The binder, a nanobody, covered a mostly helical surface of a ribbon-helix-helix domain-containing protein from Vibrio. That surface centred on a helix carrying acidic and polar side chains, flanked by a short loop and more hydrophobic helical stretches.

Target sequence: MCEIFANQPKENYQFITRSVRIDGHATSVKLEASFWNILEEIAQAQSMSLPRFIGLIYREALEYTGDITNFASLLRCACLIYLRDPTDVMTHVRSQLLASRTSTV

Starting nanobody: QVQLQESGGGLVQAGGSLRLSCAASGQTDSILSMGWFRQAPGKEREFVALIFSSTGITYYADSVQGRFTISRDNAETTVYLQMNSLKPEDTAVYYCAAKILGSDDEPNKWDYWGQGTQVTVSS

Structure prediction before any mutation:
């Protein structure tokens, strides 16, 4: 029996609902605490605030797919993509972000 | 509140190795990441490495990739920086820093800093 899963801290999977502003509209997102923590990691790794990072995901997903259904599930799956190969994901994302900016540094 | 204390700095010859430690105390369960920065005389403070508390995933500055390794000891919430193949240009004051969950006003702003430890690499 895998106690590592069944006896994990309850805080890991407590639901947390956050209001996220996307293009001037507030949207409510409900995720387990562990997913919020991973999203914060990804945001920090890109030198981006969490609200800005989530807004970016929303806009890009809308551009690629034409609609957004079940945004919370999309975010959970993004965390899984990141955890599978975080170095490769971050290299791709940072390269893309730098190419789209006009920065003096 | 989180307090950070660096140790392990010193004088070492080029090509040598040194291990820095950063002990975190206080409300350490709120830490998102811990990292190392350095500042040489007359230069801006620069990022060296970070480690995320929950996943243990690490990131490095290009200038130290392959030579430096950040790691942790979860028993004491202590983070280490193993510095190998040291060069004179690695000479700097090394600072430990911590970023707190939910403190995302500025993504590059770290919330707590240690006092620094001097590393000097002689040729």
């Amino acid at each position: 029996m895998c106690e590592i899963f069944a006896n994990q801290p309850k805080e890991n999977y407590q639901f947390i609902t956050r209001s996220v502003r996307i293009d001037g509209h507030a949207t409510s997102v409900k995720l387990e605490a562990s997913f919020w923590n991973i999203l914060e990691e990804i945001a920090q790794a890109q030198s981006m605030s969490l609200p800005r990072f989530i807004g970016l995901i929303y806009r890009e997903a809308l551009e690629y797919t034409g609609d957004i259904t079940n945004f919370a599930s999309l975010l959970r799956c993004a965390c899984l993509i990141y955890l599978r190969d975080p170095t490769d994901v971050m290299t791709h994302v940072r390269s893309q972000l730098l190419a789209s900016r006009t920065s003096t540094v | 509140q989180v307090q950070l204390q660096e140790s392990g700095g010193g004088l070492v010859q080029a090509g040598g190795s040194l291990r820095l430690s950063c002990a975190a105390s206080g409300q350490t369960d709120s830490i998102l990441s811990m990292g190392w920065f350095r500042q040489a005389p007359g230069k801006e403070r620069e990022f060296v490495a970070l480690i995320f508390s929950s996943t243990g995933i690490t990131y490095y500055a290009d200038s130290v990739q392959g030579r430096f390794t950040i790691s942790r000891d979860n028993a004491e919430t202590t983070v280490y920086l193993q510095m190998n193949s040291l060069k004179p240009e690695d000479t700097a004051v090394y600072y430990c820093a911590a970023k707190i969950l939910g403190s995302d006003d500025e993504p590059n702003k770290w919330d707590y800093w240690g006092q620094g430890t001097q590393v000097t690499v002689s040729s």

Residues are numbered sequentially along each chain, not by an antibody scheme. All structures and shifts in binding were computed, and none was checked by experiment. Each mutant was compared with its parent, the best design up to that point.

At the start, the binder's CDR1 and CDR2 loops met target Glu40, Glu41, Gln44 and Ala45, with CDR2 also reaching Tyr82, Pro86 and Met90. CDR3 ran from target Asn37 to the loop at Ser47 and Met48.

## Mutant 1

Leucine in place of Ser33, serine in place of Thr55 and tyrosine in place of Asp104 probably lowered affinity sharply, according to the model. No reliable complex emerged. Ser33 had hydrogen-bonded to target Gln44, which a leucine side chain cannot do. Thr55 had bonded to and rested on target Glu41, while Asp104 had only grazed target Ser49.

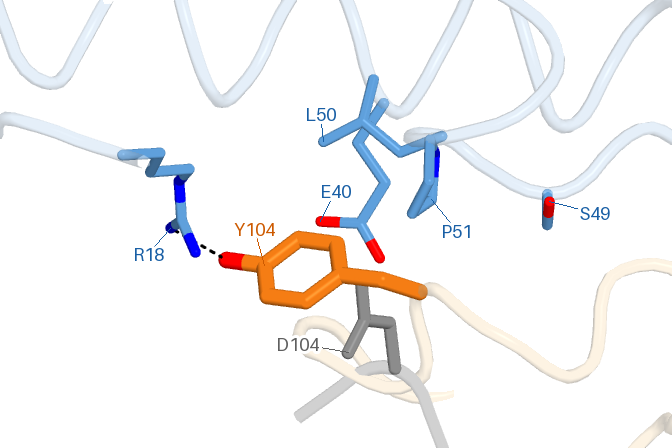
Tyrosine in place of Asp104 near target Arg18, Ser49 and Pro51, with the old side chain gray, the new one orange and target residues blue. Each close-up shows one of several predicted models, with close polar atoms joined by dashes; a bond that most other predictions lack is treated as absent in the text.

## Mutant 2

Glycine in place of each of Ser33, Ile57 and Asn108 seemed to strongly disfavor the predicted complex, leaving the binder's position uncertain. The changes removed the hydroxyl that bonded to target Gln44, the side chain lying on target Tyr82 and Pro86, and a faint contact with target Ser47. Three glycines may also have loosened the loops.

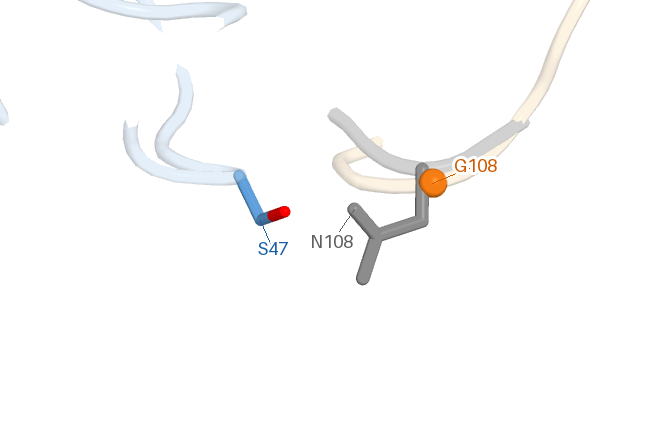
Glycine in place of Asn108, beside target Ser47.

## Mutant 3

With serine in place of Lys99, the binder fell far short of the parent in the prediction and could not be placed with confidence. Lys99 had lain against target Gln44. Since this was the only change, the long side chain evidently mattered, perhaps as a cover for Gln44 or a support for CDR3.

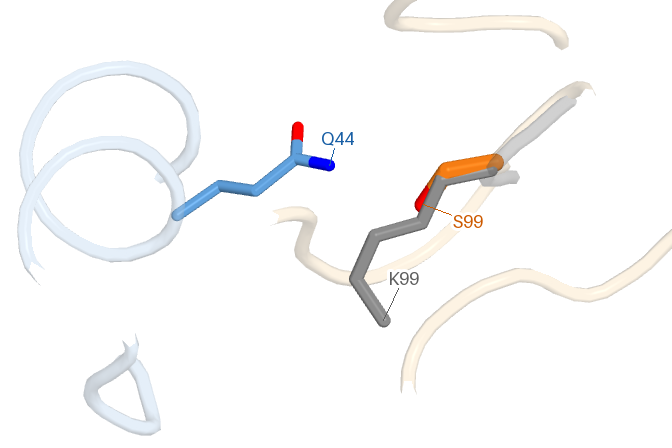
Serine in place of Lys99, laid onto the parent's pose beside target Gln44.

## Mutant 4

Asparagine in place of Phe52 and methionine in place of Ile57 gave a much weaker predicted hit, with no dependable binding arrangement. Phe52 had spread across target Glu41, Gln44 and Ala45, an area a small amide would struggle to cover. Ile57's fit against target Tyr82 and Pro86 may also have suffered.

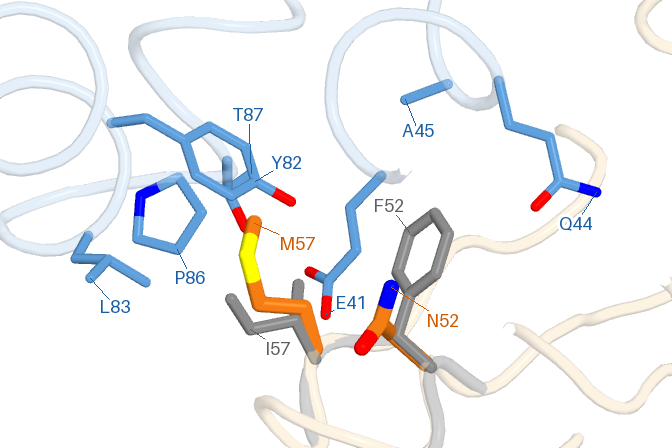
Asparagine in place of Phe52 and methionine in place of Ile57, laid onto the parent's pose near target Glu41, Gln44, Tyr82 and Pro86.

## Mutant 5

With asparagine in place of Leu32 and arginine in place of both Ile57 and Pro107, recognition was expected to deteriorate greatly. The model found no convincing complex. Three nonpolar side chains had become polar at once: Leu32 had sat on target Glu40, Glu41 and Gln44, Ile57 on Tyr82 and Pro86, and Pro107 on Ser47 and Met48. Their separate effects could not be told apart.

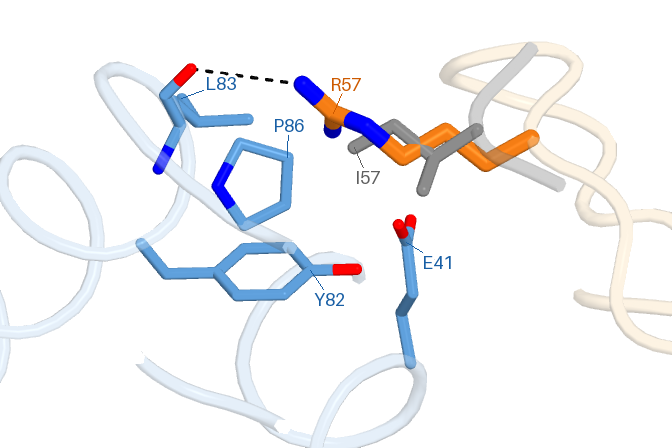
Arginine in place of Ile57, near target Tyr82, Leu83 and Pro86.

## Mutant 6

Asparagine in place of Ser54, arginine in place of Thr55 and serine in place of Pro107 likely reduced modelled affinity, and the docking became unreliable. Ser54 and Thr55 had both hydrogen-bonded to target Glu41, and larger donors may not have fitted there. Pro107's contact with the target loop was also at stake.

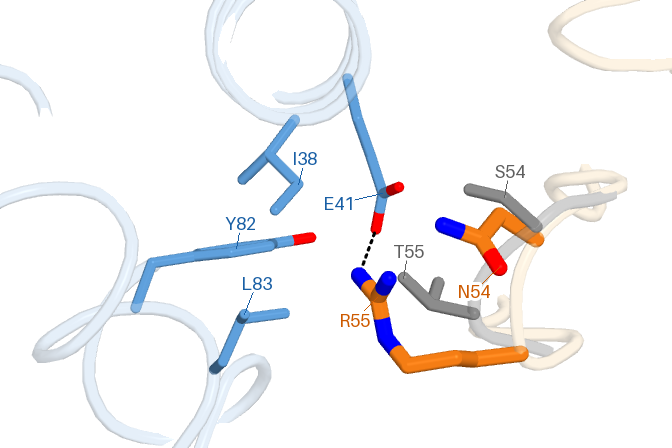
Arginine in place of Thr55 and asparagine in place of Ser54, near target Ile38 and Glu41.

## Mutant 7

Arginine in place of Ile57 and tyrosine in place of Leu101 appeared to favor the computed complex. Arg57 kept contact with target Pro86, added Leu83, and hydrogen-bonded to the backbone of Tyr82 and Leu83. Carbonyls at a helix end are natural partners for arginine. Tyr101 touched target Glu40 as well as Asn37.

Both changes were carried forward, though neither was tested alone. Arg57 had also been in mutant 5, so that loss probably involved its companions.

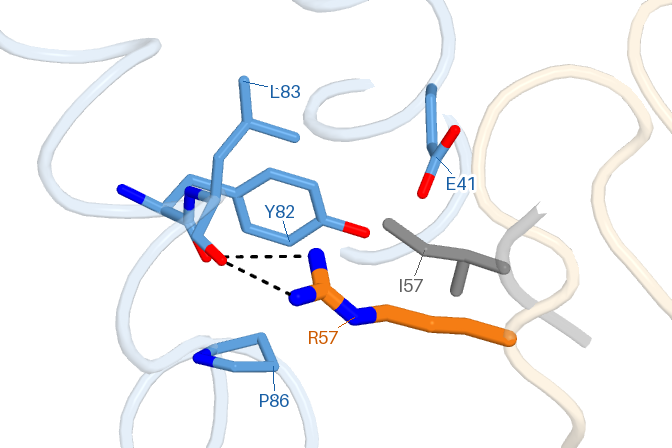
Arginine in place of Ile57, with target Tyr82, Leu83 and Pro86.

## Mutant 8

With aspartate in place of Tyr59, glutamate in place of Tyr101 and tyrosine in place of Gly102, the predicted binder badly underperformed the parent. Asp59 traded contact with target Met90 for a salt bridge to Arg94, and Tyr102 bonded to target Arg18. However, Glu101 hardly reached target Asn37 and Glu40, possibly repelled by the latter. The binder shifted, Phe52 left target Met90, and Arg57 lost its bonds to the target backbone.

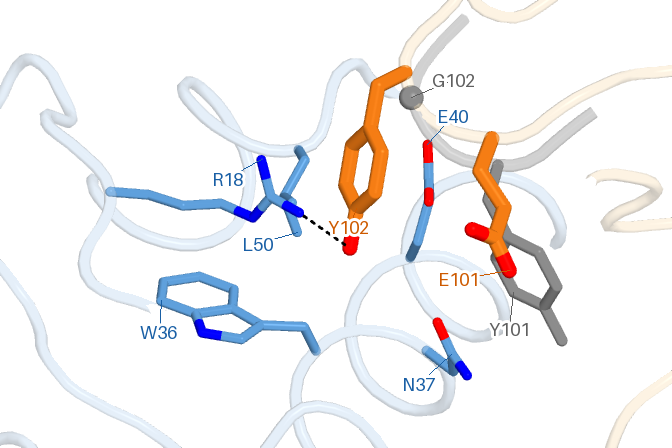
Tyrosine in place of Gly102 and glutamate in place of Tyr101, near target Arg18, Asn37 and Glu40.

## Mutant 9

Lysine in place of Phe52, tyrosine in place of Thr55 and tryptophan in place of Arg57 made a far weaker hit in the calculation, which settled on no trustworthy pose. CDR2 had given up its ring over the target's central helix, its threonine at Glu41 and its arginine at Tyr82 and Leu83 all together.

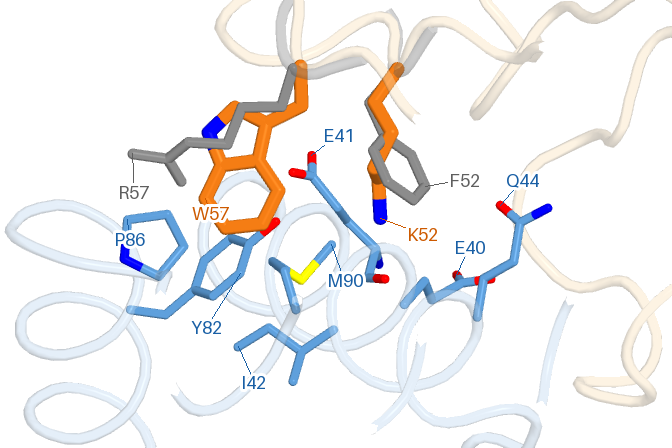
Tryptophan in place of Arg57 and lysine in place of Phe52, laid onto the parent's pose near target Glu41, Gln44 and Tyr82.

## Mutant 10

Arginine in place of Gly102 was expected to improve recognition. Glycine had offered only a backbone hydrogen bond to target Glu40. Arginine kept it and added a salt bridge to the same residue, plus hydrogen bonds to target Asn37 and the backbone of Ala33. The binder's Asp105 also settled against target Pro51, while Leu32, Phe52 and Tyr101 each lost some packing. A long, positive side chain apparently suited this acidic, polar patch, and the change was kept.

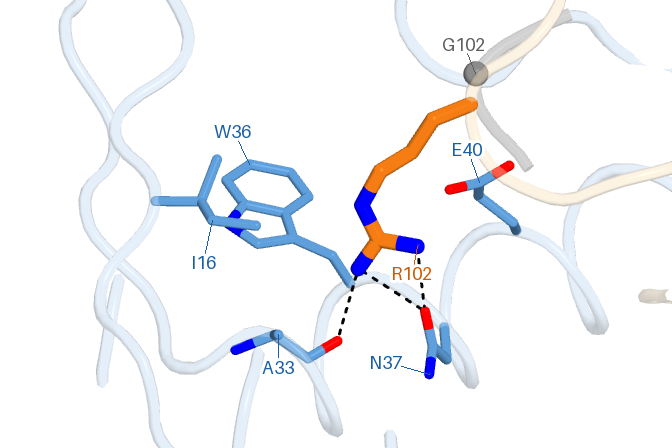
Arginine in place of Gly102, with target Ala33, Asn37 and Glu40.

## Mutant 11

Arginine in place of Ser53 and aspartate in place of Gly56 probably left modelled affinity about the same. Neither position held a lasting contact with the target before or after, which may explain why charges were tolerated. The parent was retained.

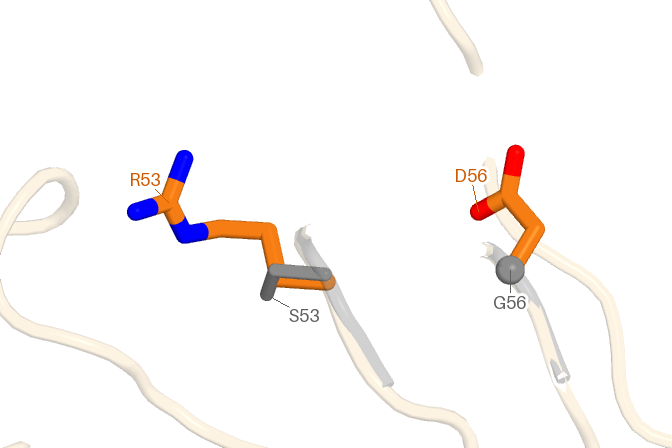
Arginine in place of Ser53 and aspartate in place of Gly56, with no target residue close enough to draw.

## Mutant 12

Threonine in place of Arg57, tryptophan in place of Tyr59 and asparagine in place of Arg102 seemed to disfavor the predicted complex. Thr57 touched only target Pro86, and Asn102 kept only the backbone bond to target Glu40. Trp59 stayed on target Met90 and swapped Ala45 for Arg94 as the binder moved. The shorter side chains probably could not reach the arginines' partners.

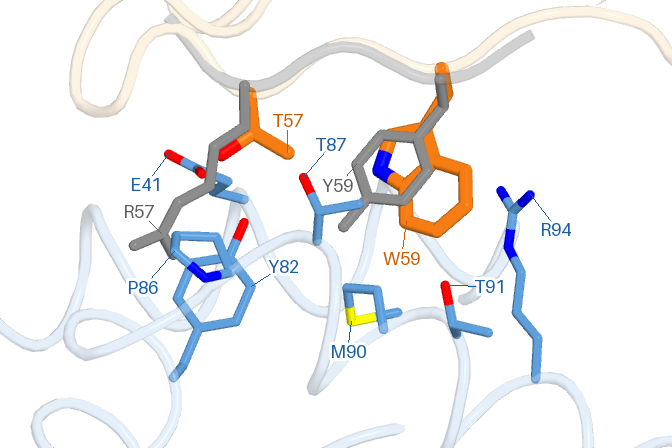
Threonine in place of Arg57 and tryptophan in place of Tyr59, near target Pro86, Met90 and Arg94.

## Mutant 13

With arginine in place of Lys99 and phenylalanine in place of both Tyr101 and Arg102, the modelled binder trailed the parent by a wide margin. Arg99 still met target Gln44, and Phe101 touched target Asn37 and Glu40. Phe102 lay on target Arg18 and Glu40 but lacked the arginine's salt bridge and side-chain hydrogen bonds, a plausible cost. A new salt bridge from the binder's Asp62 to target Arg94 did not compensate.

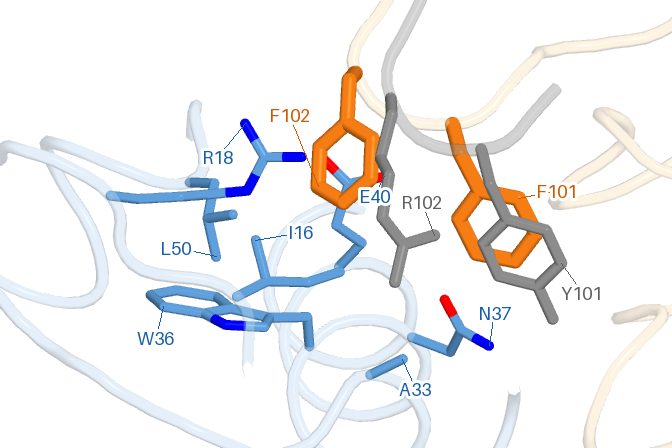
Phenylalanine in place of both Arg102 and Tyr101, near target Arg18, Asn37 and Glu40.

## Mutant 14

Methionine in place of Phe52, glutamine in place of Thr55 and serine in place of Asp105 yielded a much weaker computed hit, with no well-defined placement. Besides altering two contacts with the target's central helix, the changes removed the charge through which Asp105 had paired with target Arg18.

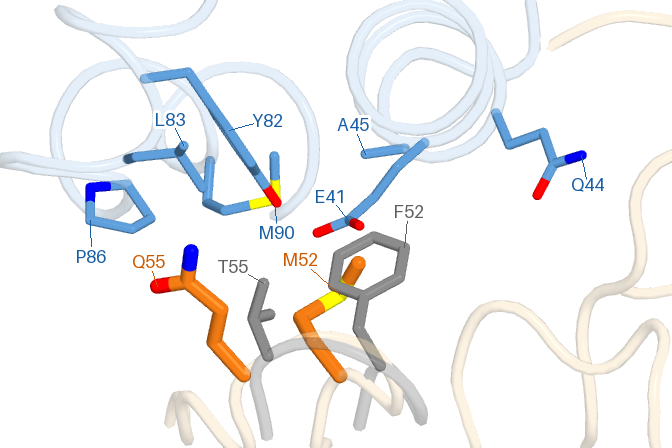
Methionine in place of Phe52 and glutamine in place of Thr55, near target Glu41, Gln44 and Ala45.

## Mutant 15

With lysine in place of Phe52 and phenylalanine in place of Pro107, recognition was predicted to decline steeply, and the complex was again uncertain. Pro107 had rested on target Met48 and Ser49. Lysine at 52 might have been expected to suit target Glu41, yet both mutants carrying it fared poorly, albeit alongside other changes.

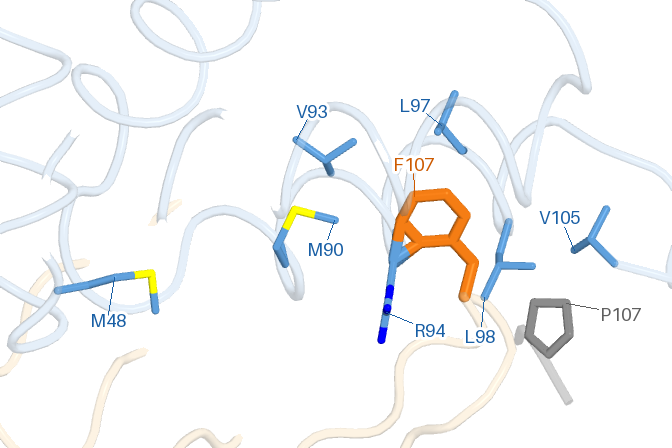
Phenylalanine in place of Pro107, near target Met48, Val93 and Leu97.

## Mutant 16

Tyrosine in place of Phe52 probably cut affinity heavily, by the model's account. The ring stayed on target Glu41 and Gln44, and hydrogen bonds formed to Gln44 and the backbone of Ala45, although packing on Ala45 was lost. The contacts alone did not explain so large a drop. Burying a hydroxyl in a snug site may have cost more than its bonds repaid.

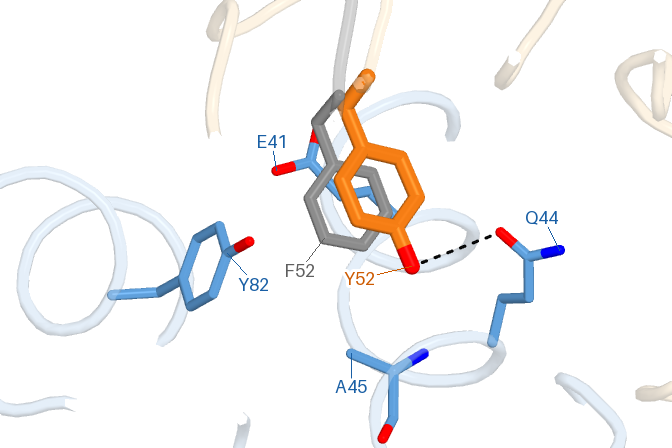
Tyrosine in place of Phe52, with target Glu41, Gln44 and Ala45.

## Mutant 17

Alanine in place of Ser54, methionine in place of Tyr59 and glutamate in place of Pro107 appeared to favor the modelled complex. Glu107 kept proline's contacts with target Met48 and Ser49, adding a hydrogen bond to the Ser49 backbone and a salt bridge to target Arg52. Flexible Met59 extended the contact on target Ala45 and Met90 to Val93. Position 54 only brushed target Ile38 and Glu41, before and after. All three changes were carried forward, their individual shares unknown.

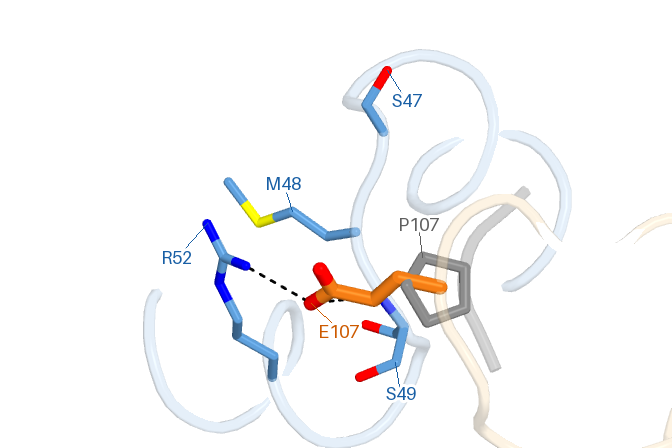
Glutamate in place of Pro107, with target Met48, Ser49 and Arg52.

## Mutant 18

With valine in place of Leu50, arginine in place of Tyr101 and aspartate in place of Asn108, the binder was predicted to perform far below the parent. Val50 lost a faint contact with target Gln44, Arg101 stayed on target Asn37, and Asp108 pressed against target Ser47 and Met48. The binder shifted, and Arg102 lost its salt bridge to target Glu40 and its bond to Ala33, which may account for the decline.

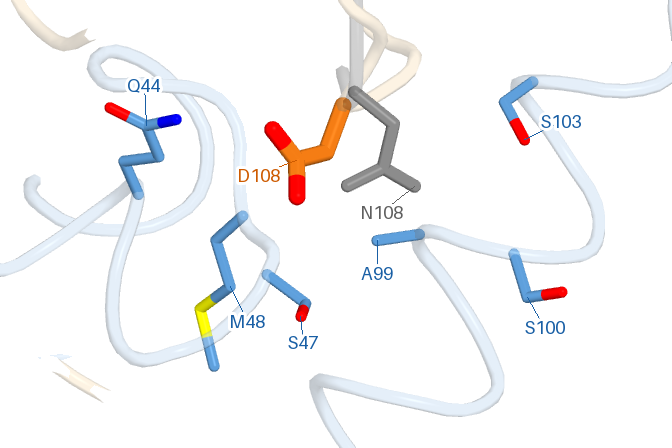
Aspartate in place of Asn108, near target Ser47 and Met48.

## What the predictions favored

The best design was mutant 17, which carried Ala54, Arg57, Met59, Tyr101, Arg102 and Glu107. It was predicted to bind far better than the start, with a confidently modelled interface.

Final nanobody: QVQLQESGGGLVQAGGSLRLSCAASGQTDSILSMGWFRQAPGKEREFVALIFSATGRTMYADSVQGRFTISRDNAETTVYLQMNSLKPEDTAVYYCAAKIYRSDDEENKWDYWGQGTQVTVSS

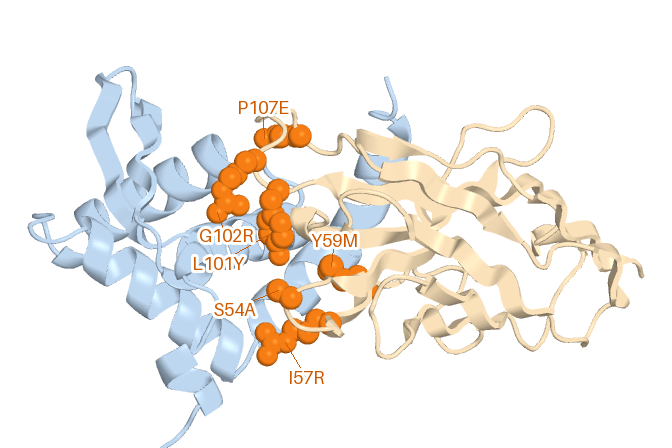
The final complex, with the target pale blue, the binder pale orange and side chains that differ from the start as orange spheres.

At the centre, the predictions favored keeping the binder's Phe52 over target Glu41, Gln44 and Ala45, and Lys99 against Gln44. Leu32, Ser33 and Thr55 completed this core with nonpolar packing and small hydroxyl groups, though they were only ever changed in combination.

Around it, the target seemed to want long side chains with well-matched partners. The clearest case was Arg102 at target Glu40, Asn37 and Ala33, next to Tyr101 on Asn37. Arg57 met the backbone of target Tyr82 and Leu83, and Met59 covered target Met90 and Val93. The binder's acidic Asp62, Asp105 and Glu107 paired with target Arg94, Arg18 and Arg52, respectively.

The predictions argued against replacing Phe52, even with tyrosine, against shortening Lys99 to serine, and against combinations that removed or displaced the arginines at 57 and 102. New hydrogen bonds or salt bridges were no assurance of a predicted gain, especially when established contacts were lost.